The target was RNA polymerase subunit sigma-70.

Target sequence: MTEEQKIKIRRMRLDGNGYKHIASTLILPLSTVKSYCKRNGLVGVGPVVAMNNDVSVQLGLICRNCGKRLKHTAGKKRKVFCSDKCRKQYWNLHNGGKV

Starting nanobody, numbered sequentially along its chain: EVQLVESGGGLVQAGDSLRLSCTASGRLRSDDVVAWFRQAPGKEREFVSVIELSDGDTDYADSVRGRFSISADSAKNTVYLQMNSLKPEDTAVYYCAVLRFPGGGYDTPGLPFVHWGQGTQVTVSS

Structure prediction before any mutation:
């Protein structure tokens, strides 16, 4: 699985999509989507997954765009994105032309 | 599975101190993250403080920085929030949360599961 496919699975789960819909949309085996979600904390009902994401982002623990773990440095401003690439990608999708 | 019980809330006067406790029924892991949130009537839940158990690193919301202090006693599976110089604006239900990251997700971003306590009421009168 490509990194782009992983980000799309995460985004679709956060938007409340079920595994079957994700698998058909991304042209991936259902078992592959289920296994990825199970290993990456994307299981359960959509509102719970979304809440877990919102809390994790509020705490500066994960990248808002890709979900990669962030390391906080004491005395520094809390990060929201792991890279400028993720920050630009997130804002292109959410502010300039929501997809 | 982690179950959380908050305690130590109550009614106090402005300027008073309170110490909240969050005790886990199961063992806290060294890679868990523990946080306090609060929610006042008619407002959204807001971040208060966080501690990363792996290295003891802490952070605070600006509204409580310098007044509140978070700490952990791993032997007792307990995290504390010391609240000093309380203000009426600190009145809220305070929630403990444990964030537990999934293991083995090396090729993928991992979303932690958030375990919530039931909350404890803190009321600060003027």
């Amino acid at each position: 699985m490509t990194e782009e496919q992983k980000i799309k699975i995460r985004r679709m789960r956060l938007d409340g999509n079920g595994y079957k819909h994700i698998a058909s949309t991304l042209i991936l085996p259902l078992s592959t989507v289920k296994s990825y979600c199970k290993r990456n904390g994307l299981v359960g009902v959509g509102p719970v997954v979304a809440m877990n994401n919102d809390v994790s982002v509020q705490l500066g623990l994960i990248c808002r765009n890709c979900g990669k773990r962030l390391k906080h440095t004491a005395g520094k401003k809390r990060k929201v994105f792991c890279s400028d690439k993720c920050r630009k990608q997130y804002w292109n999708l959410h502010n300039g032309g929501k997809v | 599975e982690v179950q959380l019980v908050e305690s130590g809330g109550g009614l106090v006067q402005a300027g008073d101190s309170l110490r909240l406790s969050c005790t886990a029924s199961g063992r806290l892991r060294s890679d868990d993250v523990v946080a306090w949130f609060r929610q006042a009537p008619g407002k959204e839940r807001e971040f208060v403080s966080v501690i990363e158990l792996s290295d003891g690193d802490t952070d605070y919301a600006d509204s409580v920085r310098g007044r509140f202090s978070i700490s952990a006693d791993s032997a007792k599976n307990t995290v504390y929030l010391q609240m000093n110089s309380l203000k009426p604006e600190d009145t809220a239900v305070y929630y403990c949360a444990v964030l537990r990251f999934p293991g083995g997700g090396y090729d993928t971003p991992g979303l932690p599961f958030v375990h919530w306590g039931q909350g404890t009421q803190v009321t600060v009168s003027s």

Every structure and binding outcome here came from computation, not experiment.

The first mutant, F113Q, replaced a CDR3 phenylalanine that only grazed target N52. Against the starting sequence, predicted binding favored the mutant, which became the parent sequence. Q113 hydrogen-bonded to the backbone of target G41, so the amide probably supplied a polar interaction that the ring could not.

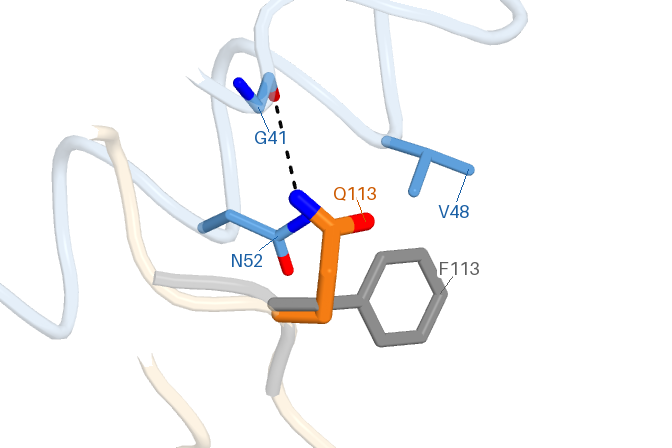
F113Q with target G41, V48 and N52, showing the old side chain in gray, the new one in orange and target residues in blue. These views use one predicted model apiece and draw its polar contacts as dashes; the description keeps to bonds found in a majority of the models.

V33Q changed a CDR1 valine that rested against target L61. With this mutation, binding was predicted to weaken sharply, and the parent sequence stayed. The mutant had no reliable pose, so a mismatch between the polar amide and the leucine was only a plausible explanation.

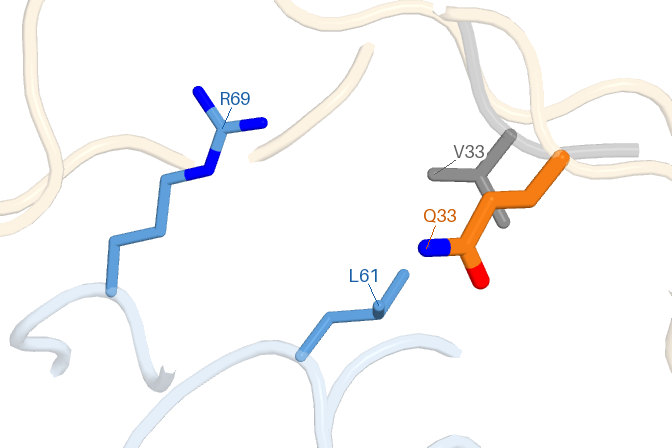
V33Q with target L61 and R69.

L99T shortened a CDR3 leucine that lay against target V55 and L59. Applied to the parent sequence, it disfavored predicted binding and was dropped. T99 touched target L61 instead, and binder L111 moved its backbone hydrogen bond from target N40 to G41. Threonine was probably too short to cover the hydrophobic face of the target helix.

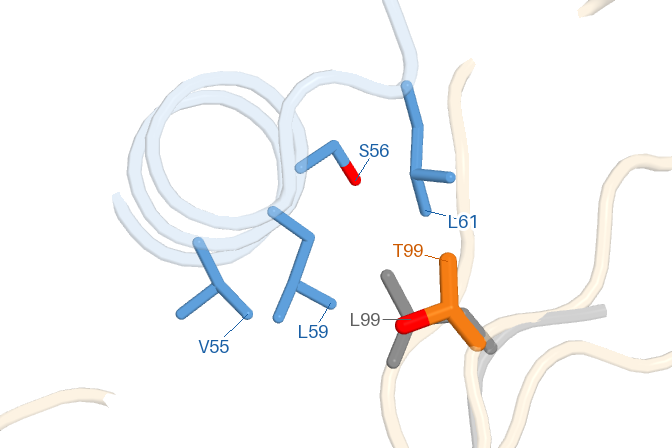
L99T with target V55, S56, L59 and L61.

T58E/L99T paired the same leucine mutation with one in CDR2, where T58 scarcely reached target R78. The modelled interface became weaker, and neither mutation was kept. E58 found no lasting partner despite the nearby arginine, and T99 again traded target V55 and L59 for L61. L99T alone could have accounted for the setback.

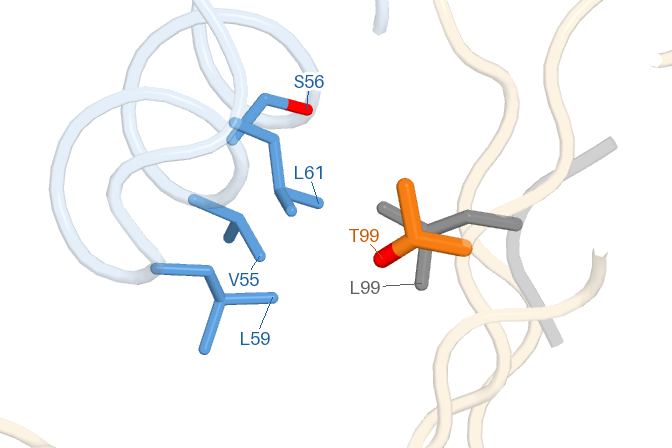
L99T in the double mutant, with target V55, S56, L59 and L61.

T108H/G110V altered two CDR3 residues that brushed target N40, with T108 also skimming target K68. In predicted binding, the advantage went to the mutant, which became the parent sequence. H108 hydrogen-bonded to target N40, while V110 leaned on N40 and formed a backbone hydrogen bond with target G67. Binder G105 also gained a backbone bond to target R69. The loop appeared better anchored, though neither mutation could be credited alone.

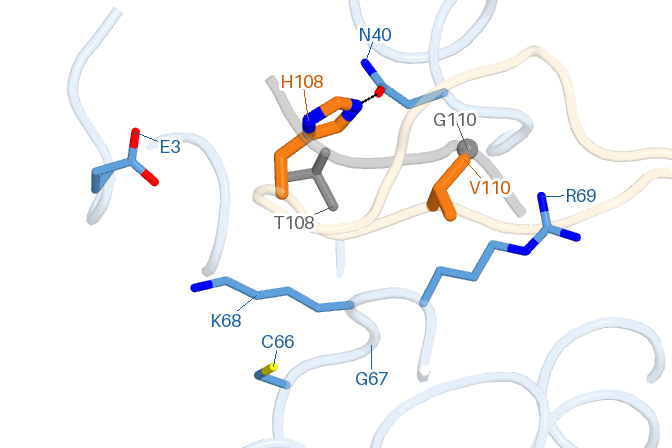
T108H/G110V with target E3, N40 and C66 through R69.

P109Y replaced a CDR3 proline that touched target R10 and G67. With tyrosine there, binding was expected to stay about the same, and the parent sequence was retained. Y109 hydrogen-bonded to target E3 and met C66 and K68, but binder F101 lost target L61 and I62. Gains and losses may have cancelled.

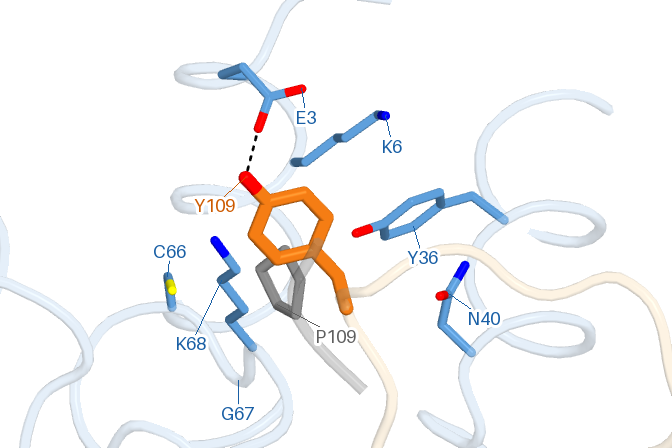
P109Y with target residues including E3, C66, G67 and K68.

V33I/Y106E changed the valine beside target L61 and a CDR3 tyrosine lying along target R69, L70 and K71. The pair strongly disfavored predicted binding and was discarded. I33 still reached target L61, whereas E106 held no stable contact and binder H108 lost its bond to target N40. Removing the aromatic ring was the likelier cause, but it was not tested separately.

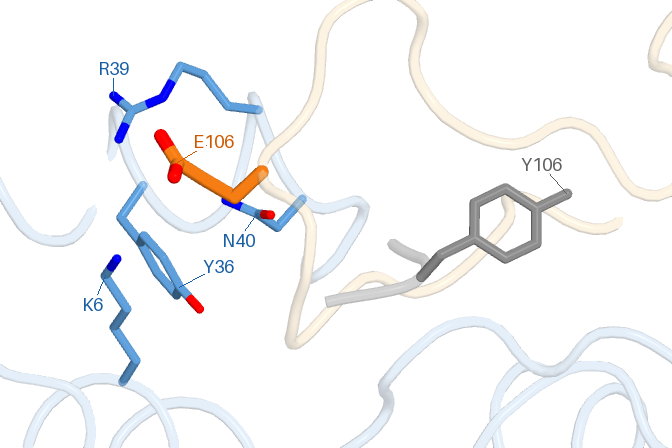
Y106E with target K6, Y36, R39 and N40, the old binder overlaid on the new pose.

P102L/V114N replaced a CDR3 proline against target R39 and N40, and a valine against target N52. The computed interface became much weaker, so the parent sequence stood. N114 hydrogen-bonded to N52, but L102 settled on nothing, and the salt bridge from binder D59 to target R78 disappeared, as did Q113's bond to target G41. Proline may have held the loop in shape, although the two effects could not be separated.

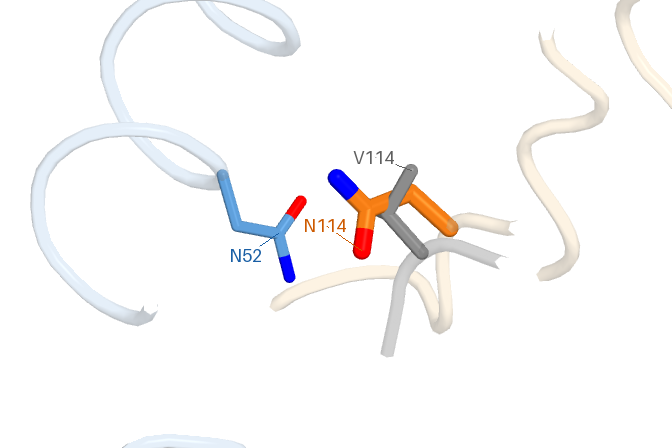
V114N with target N52.

G105W put a large ring on a CDR3 glycine whose backbone bonded to that of target R69. The predicted advantage lay with the parent sequence, which was kept. W105 spread over target R69, L70 and K71 but lacked the hydrogen bond. The added surface apparently did not repay the loss of that bond or of glycine's flexibility.

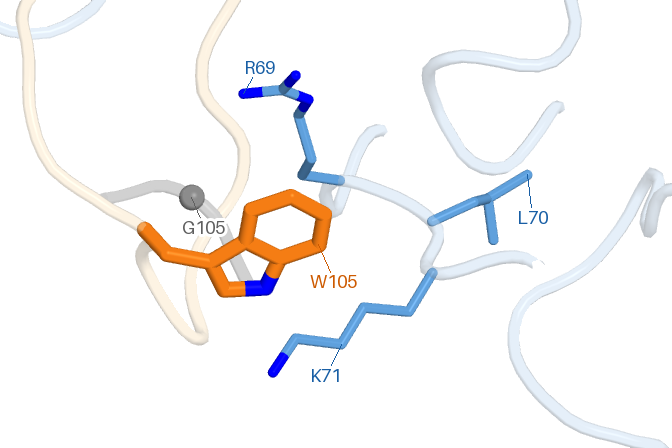
G105W with target R69, L70 and K71, the old binder overlaid on the new pose.

L111F enlarged a CDR3 leucine that sat against target L42 and N53 and shared a backbone hydrogen bond with N40. With phenylalanine introduced, predicted binding fell steeply, and the mutant was dropped. F111 kept the bond and touched more of the target, including L14, V49 and I62, but binder P102 lost target N40 and binder F101 lost I62. The ring may have displaced its neighbors.

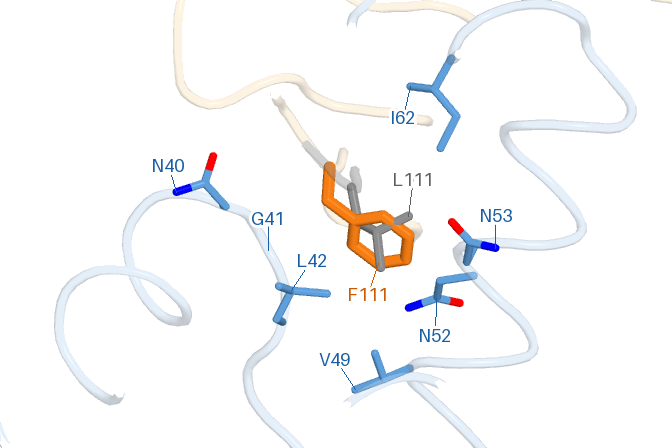
L111F with target residues including N40, L42, V49, N53 and I62.

P109I changed the proline next to target R10 and G67. Applied to the parent sequence, it favored predicted binding and was carried forward. I109 nestled against target K6, I7 and R10, while binder D107 and H108 took over from G105 in backbone bonding to target R69. A branched aliphatic chain probably suited I7 and the nonpolar stems of K6 and R10, a patch that tyrosine had not engaged.

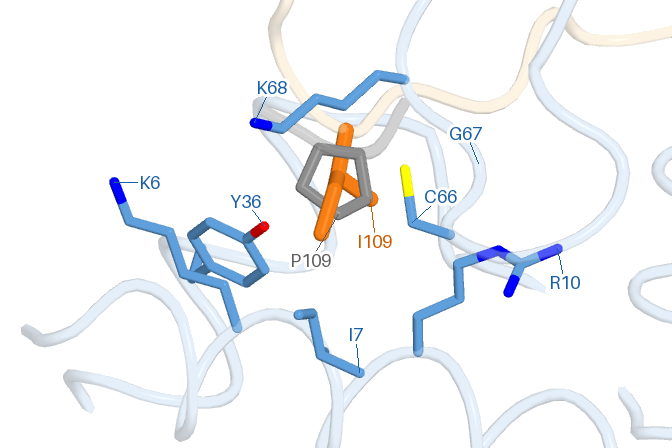
P109I with target residues including K6, I7, R10 and G67.

F101G removed a CDR3 ring that contacted target L61 and R69. The modelled interface became far weaker, and phenylalanine stayed. G101 made no consistent contact, binder Y106 lost target L70 and K71, and binder D107 lost its bond to R69. The ring likely both covered the target and supported the adjoining loop.

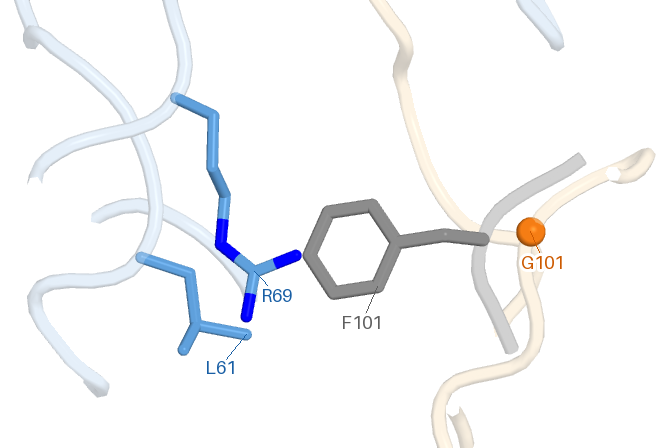
F101G with target L61 and R69.

A35Y/V114N changed a CDR1 alanine against target L59 and the valine that now touched target M51, N52 and V55. Predicted binding favored the parent sequence by a wide margin, and both mutations were dropped. No dependable pose emerged to explain why. Crowding by tyrosine was plausible, as was lost hydrophobic contact, since V114N had also appeared in an earlier poor mutant.

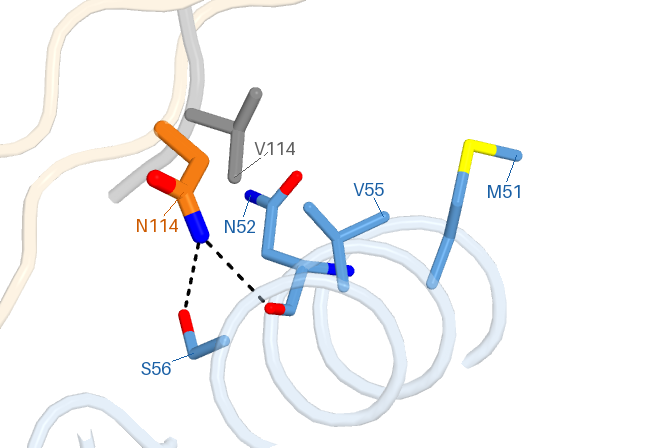
V114N with target M51, N52, V55 and S56.

L99W enlarged the leucine that now spanned target V55, L59 and L61. With tryptophan there, binding was predicted to weaken greatly, so leucine remained. W99 kept those partners and hydrogen-bonded to target S56, but binder A35 lost target L59, and binder E52 and D57 lost their salt bridges to target R78. Together with L99T, this suggested a site sized for leucine.

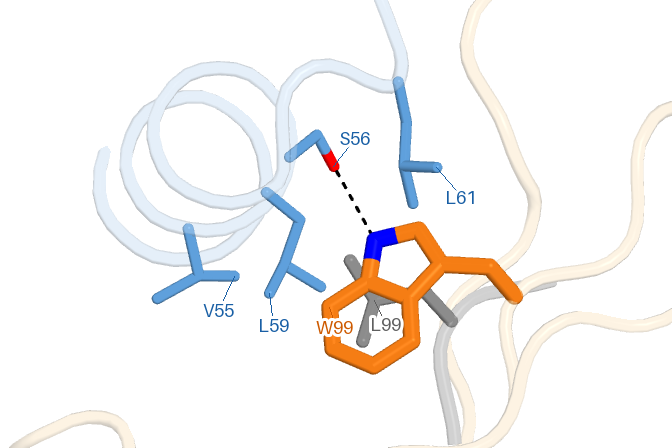
L99W with target V55, S56, L59 and L61.

L111F was then made in the parent sequence carrying I109, where L111 touched target L42, V49, N52 and N53 and bonded to the N40 backbone. It again strongly disfavored predicted binding and was not kept. F111 reached target L14 and G41, but binder L99 lost target V55 and binder D107 lost its bond to target R69. The ring's bulk again seemed to disturb the rest of CDR3.

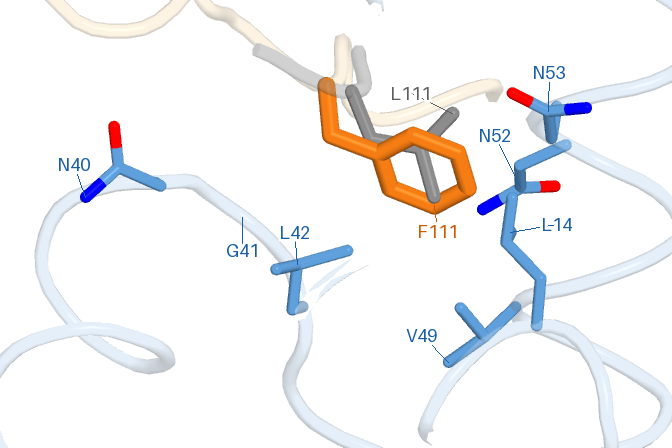
L111F with target residues including L14, G41, L42, V49 and N53.

L111Y replaced the same leucine, with the same target neighbors. The computed interface became much weaker, leaving the parent sequence in place. Y111 kept the backbone bond to target N40 but lost V49 and N52, while binder L99 lost target V55 and L61. As with phenylalanine, a rigid ring probably fitted this space poorly.

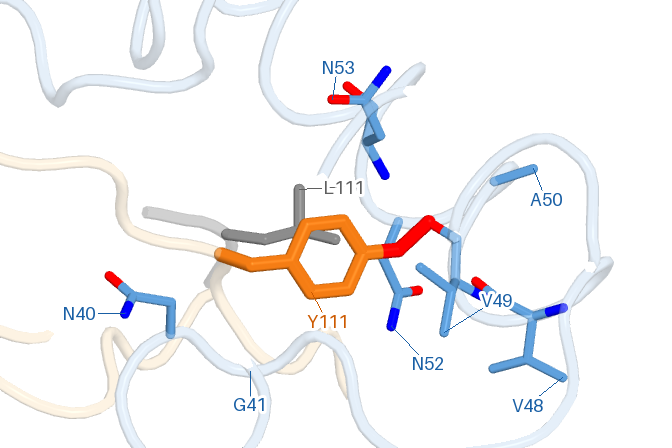
L111Y with target residues including N40, G41, V49, N52 and N53.

P112Q changed a CDR3 proline resting on target S56. In predicted binding, the parent sequence held a large advantage and was retained. The mutant's pose was too uncertain for contacts to explain the result, though proline may have fixed the backbone between binder L111 and Q113.

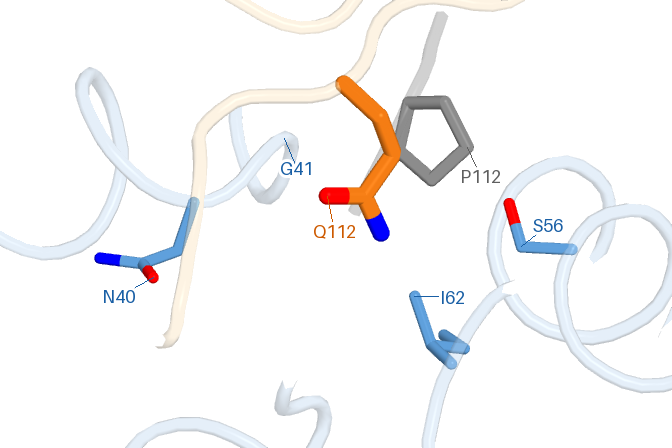
P112Q with target N40, G41, S56 and I62.

The best design carried T108H/P109I/G110V/F113Q. It had a confidently modelled interface and was predicted to bind far better than the starting nanobody.

Final sequence: EVQLVESGGGLVQAGDSLRLSCTASGRLRSDDVVAWFRQAPGKEREFVSVIELSDGDTDYADSVRGRFSISADSAKNTVYLQMNSLKPEDTAVYYCAVLRFPGGGYDHIVLPQVHWGQGTQVTVSS

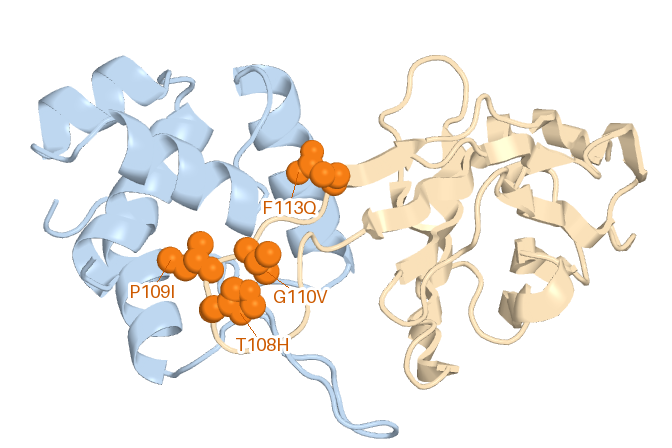
The final complex, with the target pale blue, the binder pale orange and the side chains of T108H/P109I/G110V/F113Q as orange spheres.

The predictions favored a binder that covered target V55, L59 and L61 with well-fitted hydrophobic side chains: leucine at binder position 99 and an aromatic ring at 101, surrounded by V33, A35, F37, F47, V50, V114 and W116. The binder's acidic E52, D57 and D59 paired with target R78, and its Y106 lay along target R69 to K71.

All the gains arose in CDR3. The models preferred isoleucine at 109 against target K6, I7 and R10, glutamine at 113 for target G41 and N52, and the H108/V110 pair, whose backbone bonded to target R69 and G67. They also favored keeping binder L111 and P112 and, less certainly, P102.

They argued against aromatics at binder positions 105 and 111, glutamine at 33 or 112, shrinking or enlarging L99, and stripping the ring from F101. Extra contacts at one residue were a poor guide, because bulkier side chains often gained them while the surrounding interface lost its own.